Researcher: The target is an acetyltransferase from Actinomycetes.
Target sequence: MADELSGIRILRRRLEEMDAVMLYRLLWMRSRVFNGEQHATDDDLDGRDLEPSSSLMWAQRDGLPIASLRLLDEDGTTVIGRLVTEPEYRGRGIAGALLRDVLDVTEGPLVLHAQAHLADWYARFGFIVDGPEFMEAGIPHVPMRMTR
Starting antibody, heavy then light variable domain, each numbered sequentially along its own chain: VH: EVQLQESGPSLVKPSQTLSLTCSVTGDSVTDNLWSWIRKFPGNKLEYMGYIVYLGNTGYHPSLKSRISITRDTSKNQYYLQLNSVTTEDTATYYCARNILDYWGQGTSVTVSS VL: DIVLTQSPATLSVTPGDSVSLSCRASQSVSSLLHWYQQKSHESPRLLIKYASTLESGIPSRFSGSGSGTDFTLSINSVETEDFGMYFCQQNYLPPRTFGGGTKLEIK

A model of the two together, with the target as the first chain:
Amino acid sequence: MADELSGIRILRRRLEEMDAVMLYRLLWMRSRVFNGEQHATDDDLDGRDLEPSSSLMWAQRDGLPIASLRLLDEDGTTVIGRLVTEPEYRGRGIAGALLRDVLDVTEGPLVLHAQAHLADWYARFGFIVDGPEFMEAGIPHVPMRMTR
Amino acid sequence: EVQLQESGPSLVKPSQTLSLTCSVTGDSVTDNLWSWIRKFPGNKLEYMGYIVYLGNTGYHPSLKSRISITRDTSKNQYYLQLNSVTTEDTATYYCARNILDYWGQGTSVTVSS
Amino acid sequence: DIVLTQSPATLSVTPGDSVSLSCRASQSVSSLLHWYQQKSHESPRLLIKYASTLESGIPSRFSGSGSGTDFTLSINSVETEDFGMYFCQQNYLPPRTFGGGTKLEIK
Repeated sequence: MADELSGIRILRRRLEEMDAVMLYRLLWMRSRVFNGEQHATDDDLDGRDLEPSSSLMWAQRDGLPIASLRLLDEDGTTVIGRLVTEPEYRGRGIAGALLRDVLDVTEGPLVLHAQAHLADWYARFGFIVDGPEFMEAGIPHVPMRMTR
Repeated sequence: EVQLQESGPSLVKPSQTLSLTCSVTGDSVTDNLWSWIRKFPGNKLEYMGYIVYLGNTGYHPSLKSRISITRDTSKNQYYLQLNSVTTEDTATYYCARNILDYWGQGTSVTVSS
Repeated sequence: DIVLTQSPATLSVTPGDSVSLSCRASQSVSSLLHWYQQKSHESPRLLIKYASTLESGIPSRFSGSGSGTDFTLSINSVETEDFGMYFCQQNYLPPRTFGGGTKLEIK
């Protein structure tokens, strides 16, 4: 666990605070995984990265991003989205480390749309299914919430 | 390898509190989702509850007034307390992880005067 | 509570037969339905996760299908070690619930 996270830094920035090249790399990774690998039918860039409350949280190794997620605020509720990990870095606990950091640095309720097959993984952190299954970008999802 | 082991009394008197320990090796009780399940005579399974990362718990509604699940991260253990037991609580009790991919061996508990 | 109804309650078969066990949910549980086997004097064992994904180490004669409310566990060519209890379990909505079980026994 600790050895698999060796050499990995986790950072969080609002878009206006971020180096332009790093922002490009983060969005490129997100697009490659969602649109390229998973064949999501919606554009990854939905305009919401520009919201004032928007920030990206990511893990990097040797200055290159390997996993990321997006945080938004909706009326005091943290919205987690766009969780991706580069394929060669999966299974090392990196996405879990990102999610734990979100829980440690935010307060109040959290929501997300989980791909249905990942709902049990989010449940490990205390998320509970909060509504019926739906299709998003051609992939089955369930809404999940944690009230703390 | 992840291993879970239940321990506690095999006989408890009615109205007392049943206290069980699950000892975990190969994983941390601060990670993942840790559950208690029981099997009644007649092969009926009941999911009793769980504890997760922040220490949050979820309990079966029928048990919510009597059940407590806690943990001790320094010992890497988590616990079941079930108050005010009756003979209907006689069962084999299991601890388990996540989607119940690892189970303990189970411990048989009889509630009898 | 989401009720899982397993049928048949008992299934008597000869080794070599192929069988199907049913689990029906009182409302949709998406694909968050898991199957477990429990042999006499053993703890339950995860067989199939997320309705259709075979757990590592489980023989390929086991398979699962279904989504929503109707789920099936299939065993192609039952072996003598397969006799025992089979349970389905849903993680979709609290409380997490089990089916009543199907006993697979030798004819």
Nothing here has been tested at the bench: structures and outcomes alike are computed. Starting from that antibody as the template, does the heavy L33V design represent an improvement in binding to the target?

Modeller: No, a regression, and a large one by prediction. The template stays as it is. Heavy L33 sits in CDR-H1 and rests against the target's A123 and the side chain of its R124. With V33 the model finds no placement it trusts, so there are no new contacts to compare. My inference is that valine, being smaller, fills this greasy spot less well.

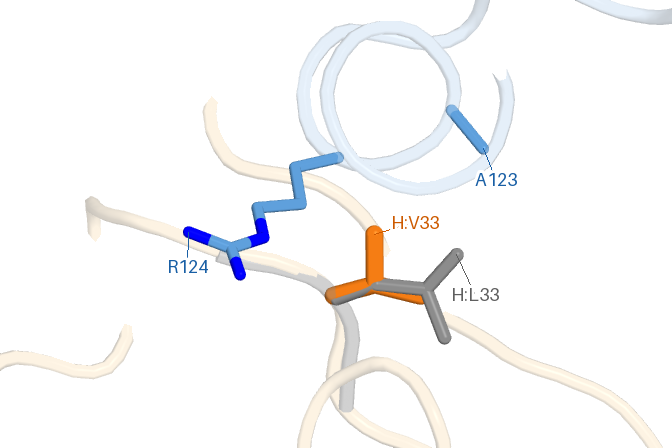
Heavy L33V laid onto the earlier design's pose, with the old side chain in gray, the new one in orange and the target's A123 and R124 in blue. Only one of the repeated predictions is pictured each time, with dashes for its possible hydrogen bonds; only those that persist from model to model count as bonds in the text.

Researcher: Could you give me your verdict on heavy Y53E, in CDR-H2: a help, a hindrance, or neither for binding the target?

Modeller: Neither, really; predicted binding is about the same, and the template is unchanged. Y53 lies against the target's R100 and L103 and hydrogen-bonds to its D104. E53 gives those up for salt bridges with the target's R100 and R124, a backbone-to-backbone hydrogen bond with R124, and contact with F125. Light Y50 also gains contact with the target's H117. Probably the new charge pairing roughly pays for the lost tyrosine contacts.

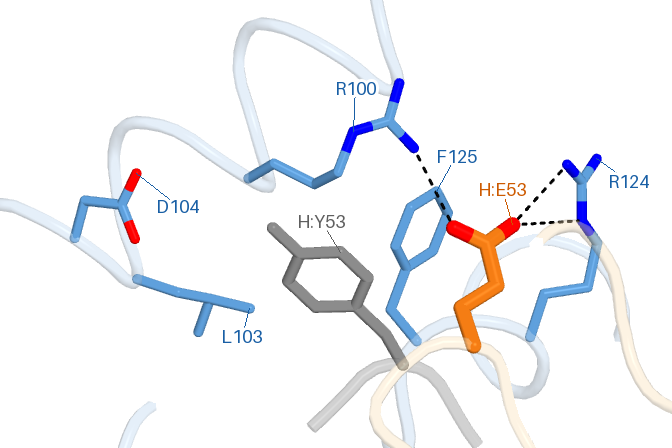
Heavy Y53E beside the target's R100, L103, D104, R124 and F125.

Researcher: What would you expect heavy N32A + heavy N56W + light H34Y + light R96I to do to the strength of binding, if anything?

Modeller: Probably weaken it, by a large margin, so the template holds. In the template, heavy N32 hydrogen-bonds to the target's R124 and light H34 to its D120. Light R96 only brushes D120 and A123, and heavy N56 has no lasting contact. The model can't place this design reliably, so the contacts assign no blame among the four. One plausible factor is that A32 and I96 remove polar or charged groups facing charged target residues.

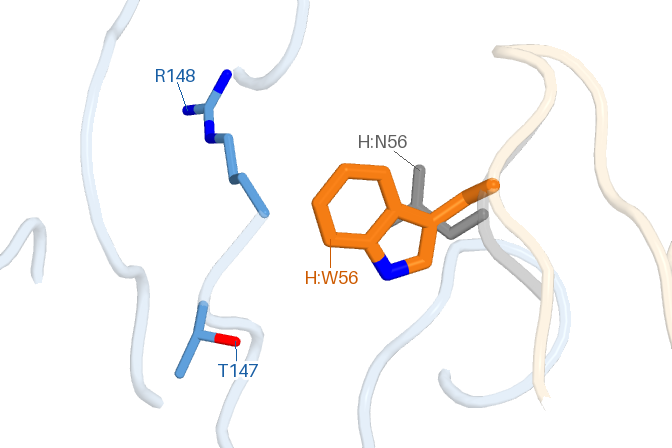
Heavy N56W, from the four-replacement design, laid onto the earlier design's pose near the target's T147 and R148.

Researcher: Does heavy I99L, in CDR-H3, represent an improvement in binding to the target?

Modeller: No, a regression, again a large one in the predictions. The template keeps I99, which rests against the target's D120. L99 yields no dependable pose. Leucine is as greasy as isoleucine and the same size, so polarity can't be the reason; side-chain shape may be, though the contacts don't show it.

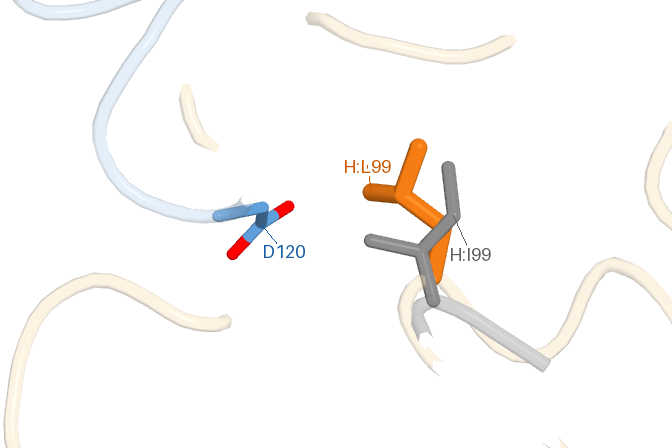
Heavy I99L beside the target's D120.

Researcher: And heavy G58Y, in CDR-H2: a help, a hindrance, or neither?

Modeller: A help, by prediction, and a plain one. This design becomes the template. Oddly, neither G58 nor Y58 has a lasting contact with the target here. The gains are at neighbouring heavy-chain positions: Y53 forms a backbone-to-backbone hydrogen bond with the target's R124 and touches F125, and L54 reaches L103. Perhaps the large tyrosine helps support the loop, but that is inferred, not seen in the contacts.

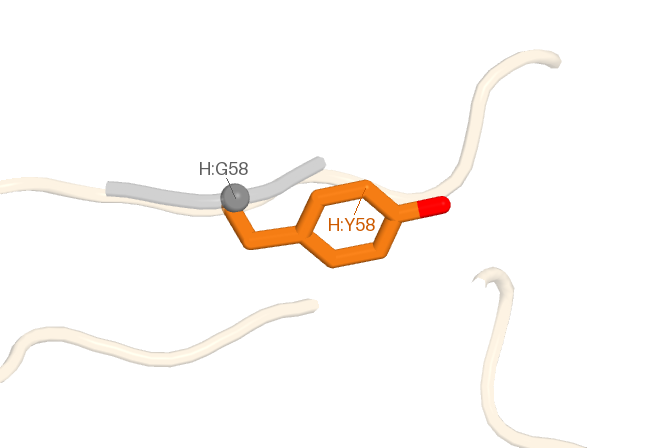
Heavy G58Y, with no target residue close enough to be drawn.

Researcher: On that new template, what would you expect heavy Y53V + heavy N56Q + light N91S + light P94L to do to the strength of binding?

Modeller: Probably strengthen it, plainly, so all four carry forward. V53 keeps the backbone hydrogen bond with the target's R124 and the contact with F125, now also touching R124's side chain, but leaves R100 and L103. Q56 hovers loosely near F125, G126, M146, T147 and R148, where N56 grazed only the last of these and M146. Light S91 keeps the hydrogen bond to D120 with less contact around it, and L94 stays against I128, as P94 did. Elsewhere, the backbone of heavy T30 gains a hydrogen bond to R100, while heavy L54 loses touch with M146. Since the four arrive together, none can claim the credit.

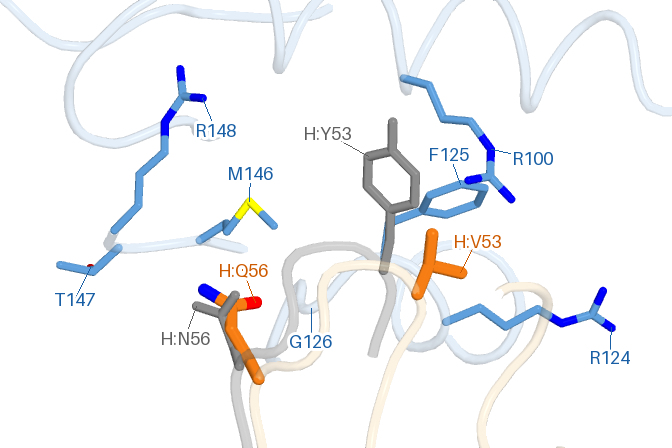
Heavy Y53V and N56Q beside the target's R100, R124, F125, G126, M146, T147 and R148.

Researcher: Does heavy L54P, the next residue along in CDR-H2, represent an improvement?

Modeller: No, a regression, and the predicted loss is large. The template keeps L54. That leucine leans on the target's L103; P54 has no lasting contact at all. The whole pose shifts, and neighbouring heavy V52 loses its hold on G126. Proline is rigid and lacks leucine's reach, which probably explains part of this.

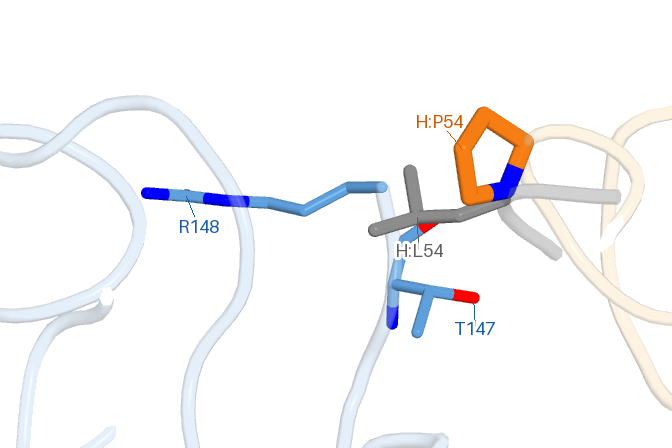
Heavy L54P, with the old binder laid onto the new pose, near the target's T147 and R148.

Researcher: Your verdict on heavy D31Q + heavy V52Y + light Y92L + light L94W: a help, a hindrance, or neither?

Modeller: A hindrance, and a severe one in the model; the template stands. Heavy D31 forms a salt bridge with the target's R100, and heavy V52 nestles against R124, F125 and G126. On the light chain, Y92 touches V129 and hydrogen-bonds to the backbone of G131, while L94 covers I128. No reliable pose emerges for the new design, and the four effects can't be separated. Still, Q31 lacks the negative charge that pairs with R100, and L92 cannot make a side-chain hydrogen bond.

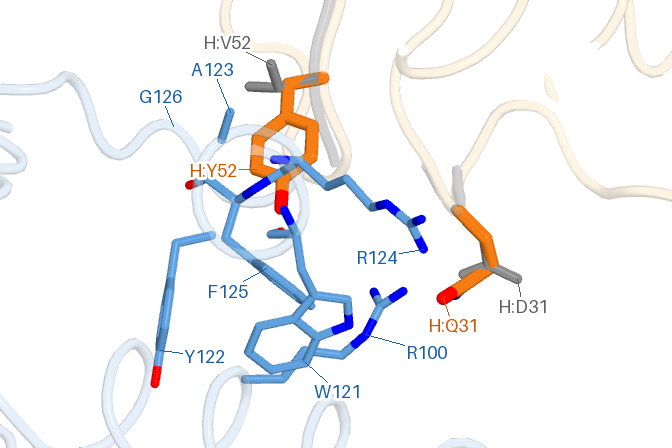
Heavy V52Y and D31Q laid onto the earlier design's pose, near the target's R100, W121, Y122, A123, R124, F125 and G126.

Researcher: What would you expect light L32Y, in CDR-L1, to do to the strength of binding, if anything?

Modeller: Probably weaken it, and by a lot, so L32 remains in the template. The contact list alone would suggest otherwise. L32 touches only the target's A119, whereas Y32 touches A116 and A119 and hydrogen-bonds to the backbone of A116. The contacts therefore don't explain the result. Perhaps the bulkier ring carries a cost that a list of contacts misses.

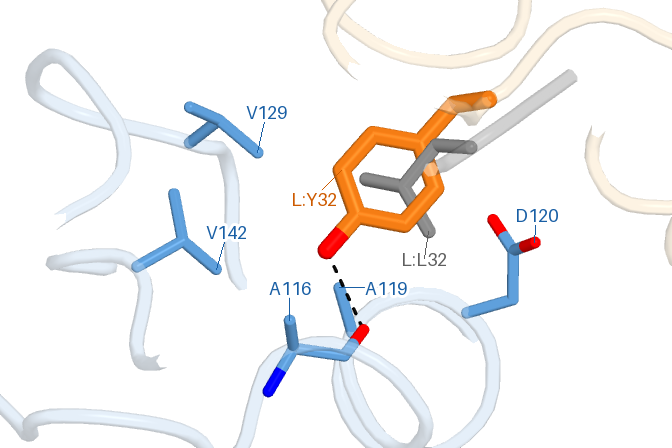
Light L32Y beside the target's A116, A119, D120, V129 and V142.

Researcher: Does heavy Y58L + heavy N98K + light L32I + light S91I represent an improvement in binding?

Modeller: No, a regression, predicted to be large; none of the four is kept. In the current template, heavy Y58 does reach the target, hydrogen-bonding to the backbone of G126 and touching I128. Heavy N98 hydrogen-bonds to R124, light L32 meets A119, and light S91 hydrogen-bonds to D120. The new design has no trustworthy pose, so the blame stays shared. Plain chemistry offers suspects: K98 would bring positive charge towards the positive R124, and L58 and I91 cannot form side-chain hydrogen bonds.

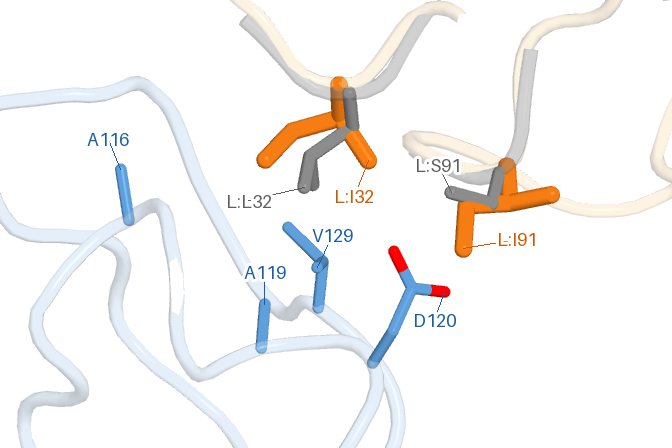
Light L32I and S91I laid onto the earlier design's pose, near the target's A116, A119, D120 and V129.

Researcher: Heavy I99K puts a positive charge beside the target's D120. A help, a hindrance, or neither?

Modeller: A hindrance, and a large one by prediction; the template still has I99. K99 stays against D120, but no salt bridge appears. Around it, the heavy D31 backbone gains a hydrogen bond to the target's R124, N32 touches R124, and light Y50 hydrogen-bonds to D120. Against that, heavy N98 loses both its hydrogen bond and its contact with R124. That loss may matter, though the contacts don't settle it.

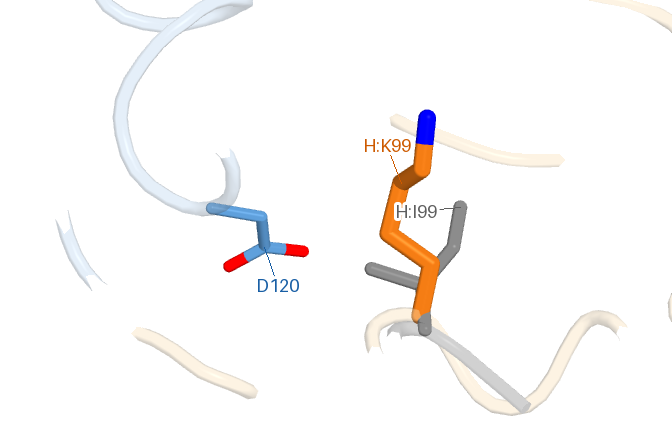
Heavy I99K beside the target's D120.

Researcher: Returning to heavy L33, what would you expect L33K to do to the strength of binding?

Modeller: Probably weaken it, again heavily, and the template is unchanged. L33 covers the target's A123 and R124, and with K33 the model offers no dependable pose. A likely reason is that lysine places a positive charge near the positive R124, where the template has a greasy side chain.

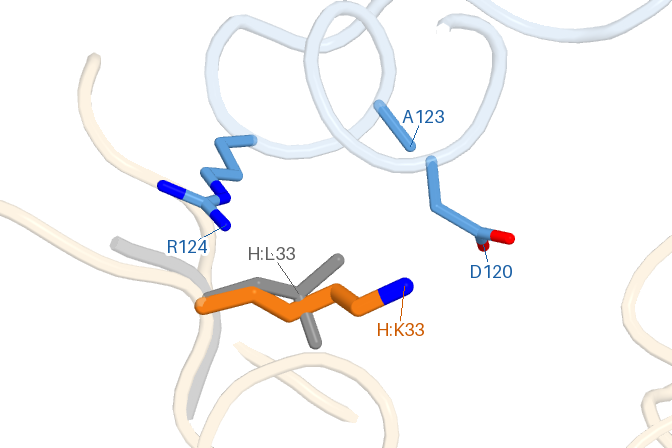
Heavy L33K laid onto the earlier design's pose, near the target's D120, A123 and R124.

Researcher: Does light S91N, which restores the starting residue in CDR-L3, represent an improvement?

Modeller: No; predicted binding is neither better nor worse, so S91 stays in the template. Both side chains hydrogen-bond to the target's D120, and N91 adds some contact with it. The shared hydrogen bond probably matters more than the extra contact. This also suggests that N91S contributed little by itself to the earlier four-part gain.

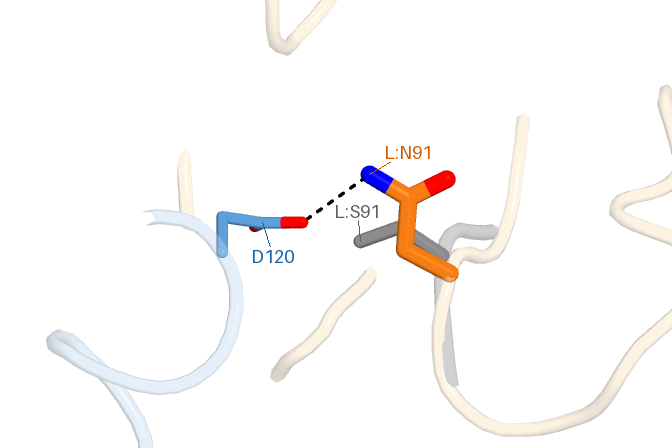
Light S91N beside the target's D120.

Researcher: Your verdict on light Y50H, in CDR-L2: a help, a hindrance, or neither?

Modeller: A help, a plain one in the predictions, and H50 enters the template. Y50 merely rests against the target's D120, while H50 hydrogen-bonds to it. Histidine is polar and can carry positive charge, which plausibly suits an acidic neighbour.

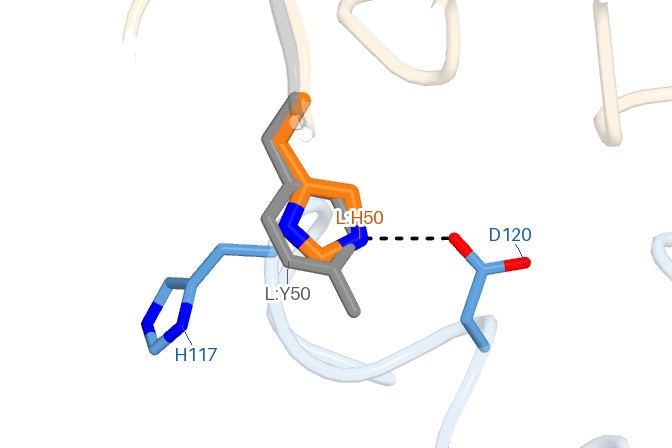
Light Y50H beside the target's H117 and D120.

Researcher: With H50 in place, what would you expect heavy L54I to do to the strength of binding, if anything?

Modeller: Probably nothing, so the template keeps L54. L54 touches the target's L103; I54 touches M146 instead, and heavy Q56 gains a hydrogen bond to the backbone of T147. One greasy contact replaces another, which may be why the prediction hardly moves.

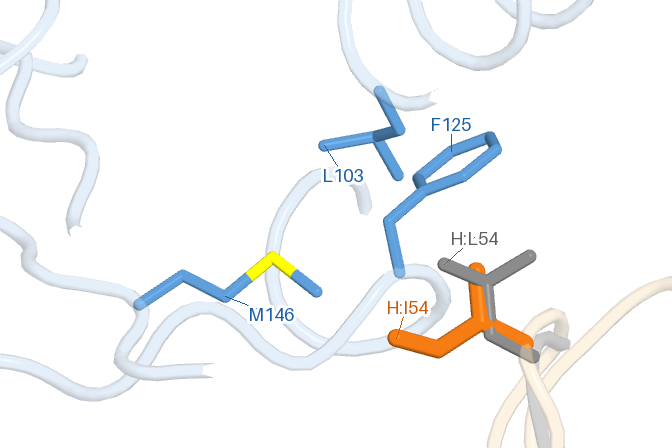
Heavy L54I beside the target's L103, F125 and M146.

Researcher: Does light S30F, in CDR-L1, represent an improvement in binding to the target?

Modeller: No, a regression, plain rather than large in the predictions, and S30 stays. S30 touches the target's E133 and hydrogen-bonds to it. F30 keeps the touch but, having no polar group, loses the hydrogen bond. Heavy Q56 gains one to the backbone of T147, while the heavy T30 backbone loses its own to R100. The lost polar partner for E133 is a likely part of the cost.

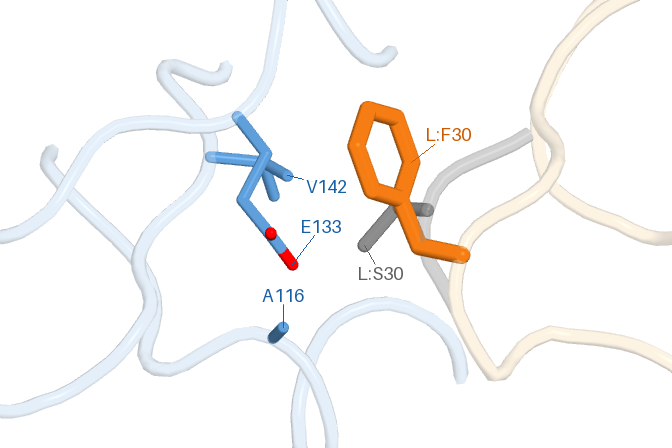
Light S30F beside the target's A116, E133 and V142.

Researcher: Which design finishes best, then?

Modeller: The one combining heavy G58Y, Y53V and N56Q with light N91S, P94L and Y50H. It is predicted to bind far better than the starting antibody, though whether it binds at all is unknown.
Final design: VH: EVQLQESGPSLVKPSQTLSLTCSVTGDSVTDNLWSWIRKFPGNKLEYMGYIVVLGQTYYHPSLKSRISITRDTSKNQYYLQLNSVTTEDTATYYCARNILDYWGQGTSVTVSS VL: DIVLTQSPATLSVTPGDSVSLSCRASQSVSSLLHWYQQKSHESPRLLIKHASTLESGIPSRFSGSGSGTDFTLSINSVETEDFGMYFCQQSYLLPRTFGGGTKLEIK

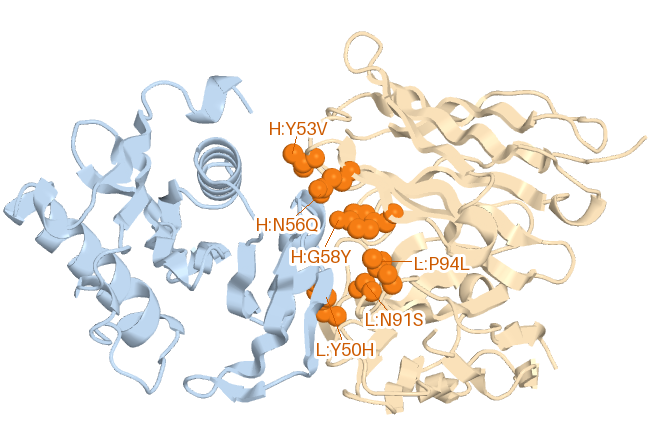
The whole final complex, with the target in pale blue, the binder in pale orange and the side chains that differ from the start as orange spheres.

Researcher: What does this target want from a binder?

Modeller: The predictions favor matching two charged areas and keeping well-fitted greasy contacts between them. Facing the target's R100 and R124, the heavy chain does well with an acid at D31 and polar side chains at N32 and N98; these were changed only in groups, so their individual weight is uncertain. L33 looks strict, since both a smaller greasy residue and a lysine fail badly in the model. So does I99, where leucine and lysine both fail.

In CDR-H2, position 54 wants a flexible greasy side chain, leucine or isoleucine, and not proline. Position 53 is more forgiving: glutamate matches tyrosine, and valine belongs to a winning group. Tyrosine at 58 is favored over glycine.

Facing D120, the light chain wants polar or positively charged groups: histidine at 50, serine or asparagine at 91, and, with less certainty, H34 and R96. Keep leucine at 32 rather than tyrosine, and a small polar residue at 30, near E133, rather than phenylalanine. Y92 and a greasy residue at 94, proline or leucine, appear to suit the strand around I128 to G131, though only grouped changes speak to them.

Above all, avoid placing positive charge against R124, and don't judge a replacement by its contact count: light L32Y gains contacts and is still predicted to bind far worse.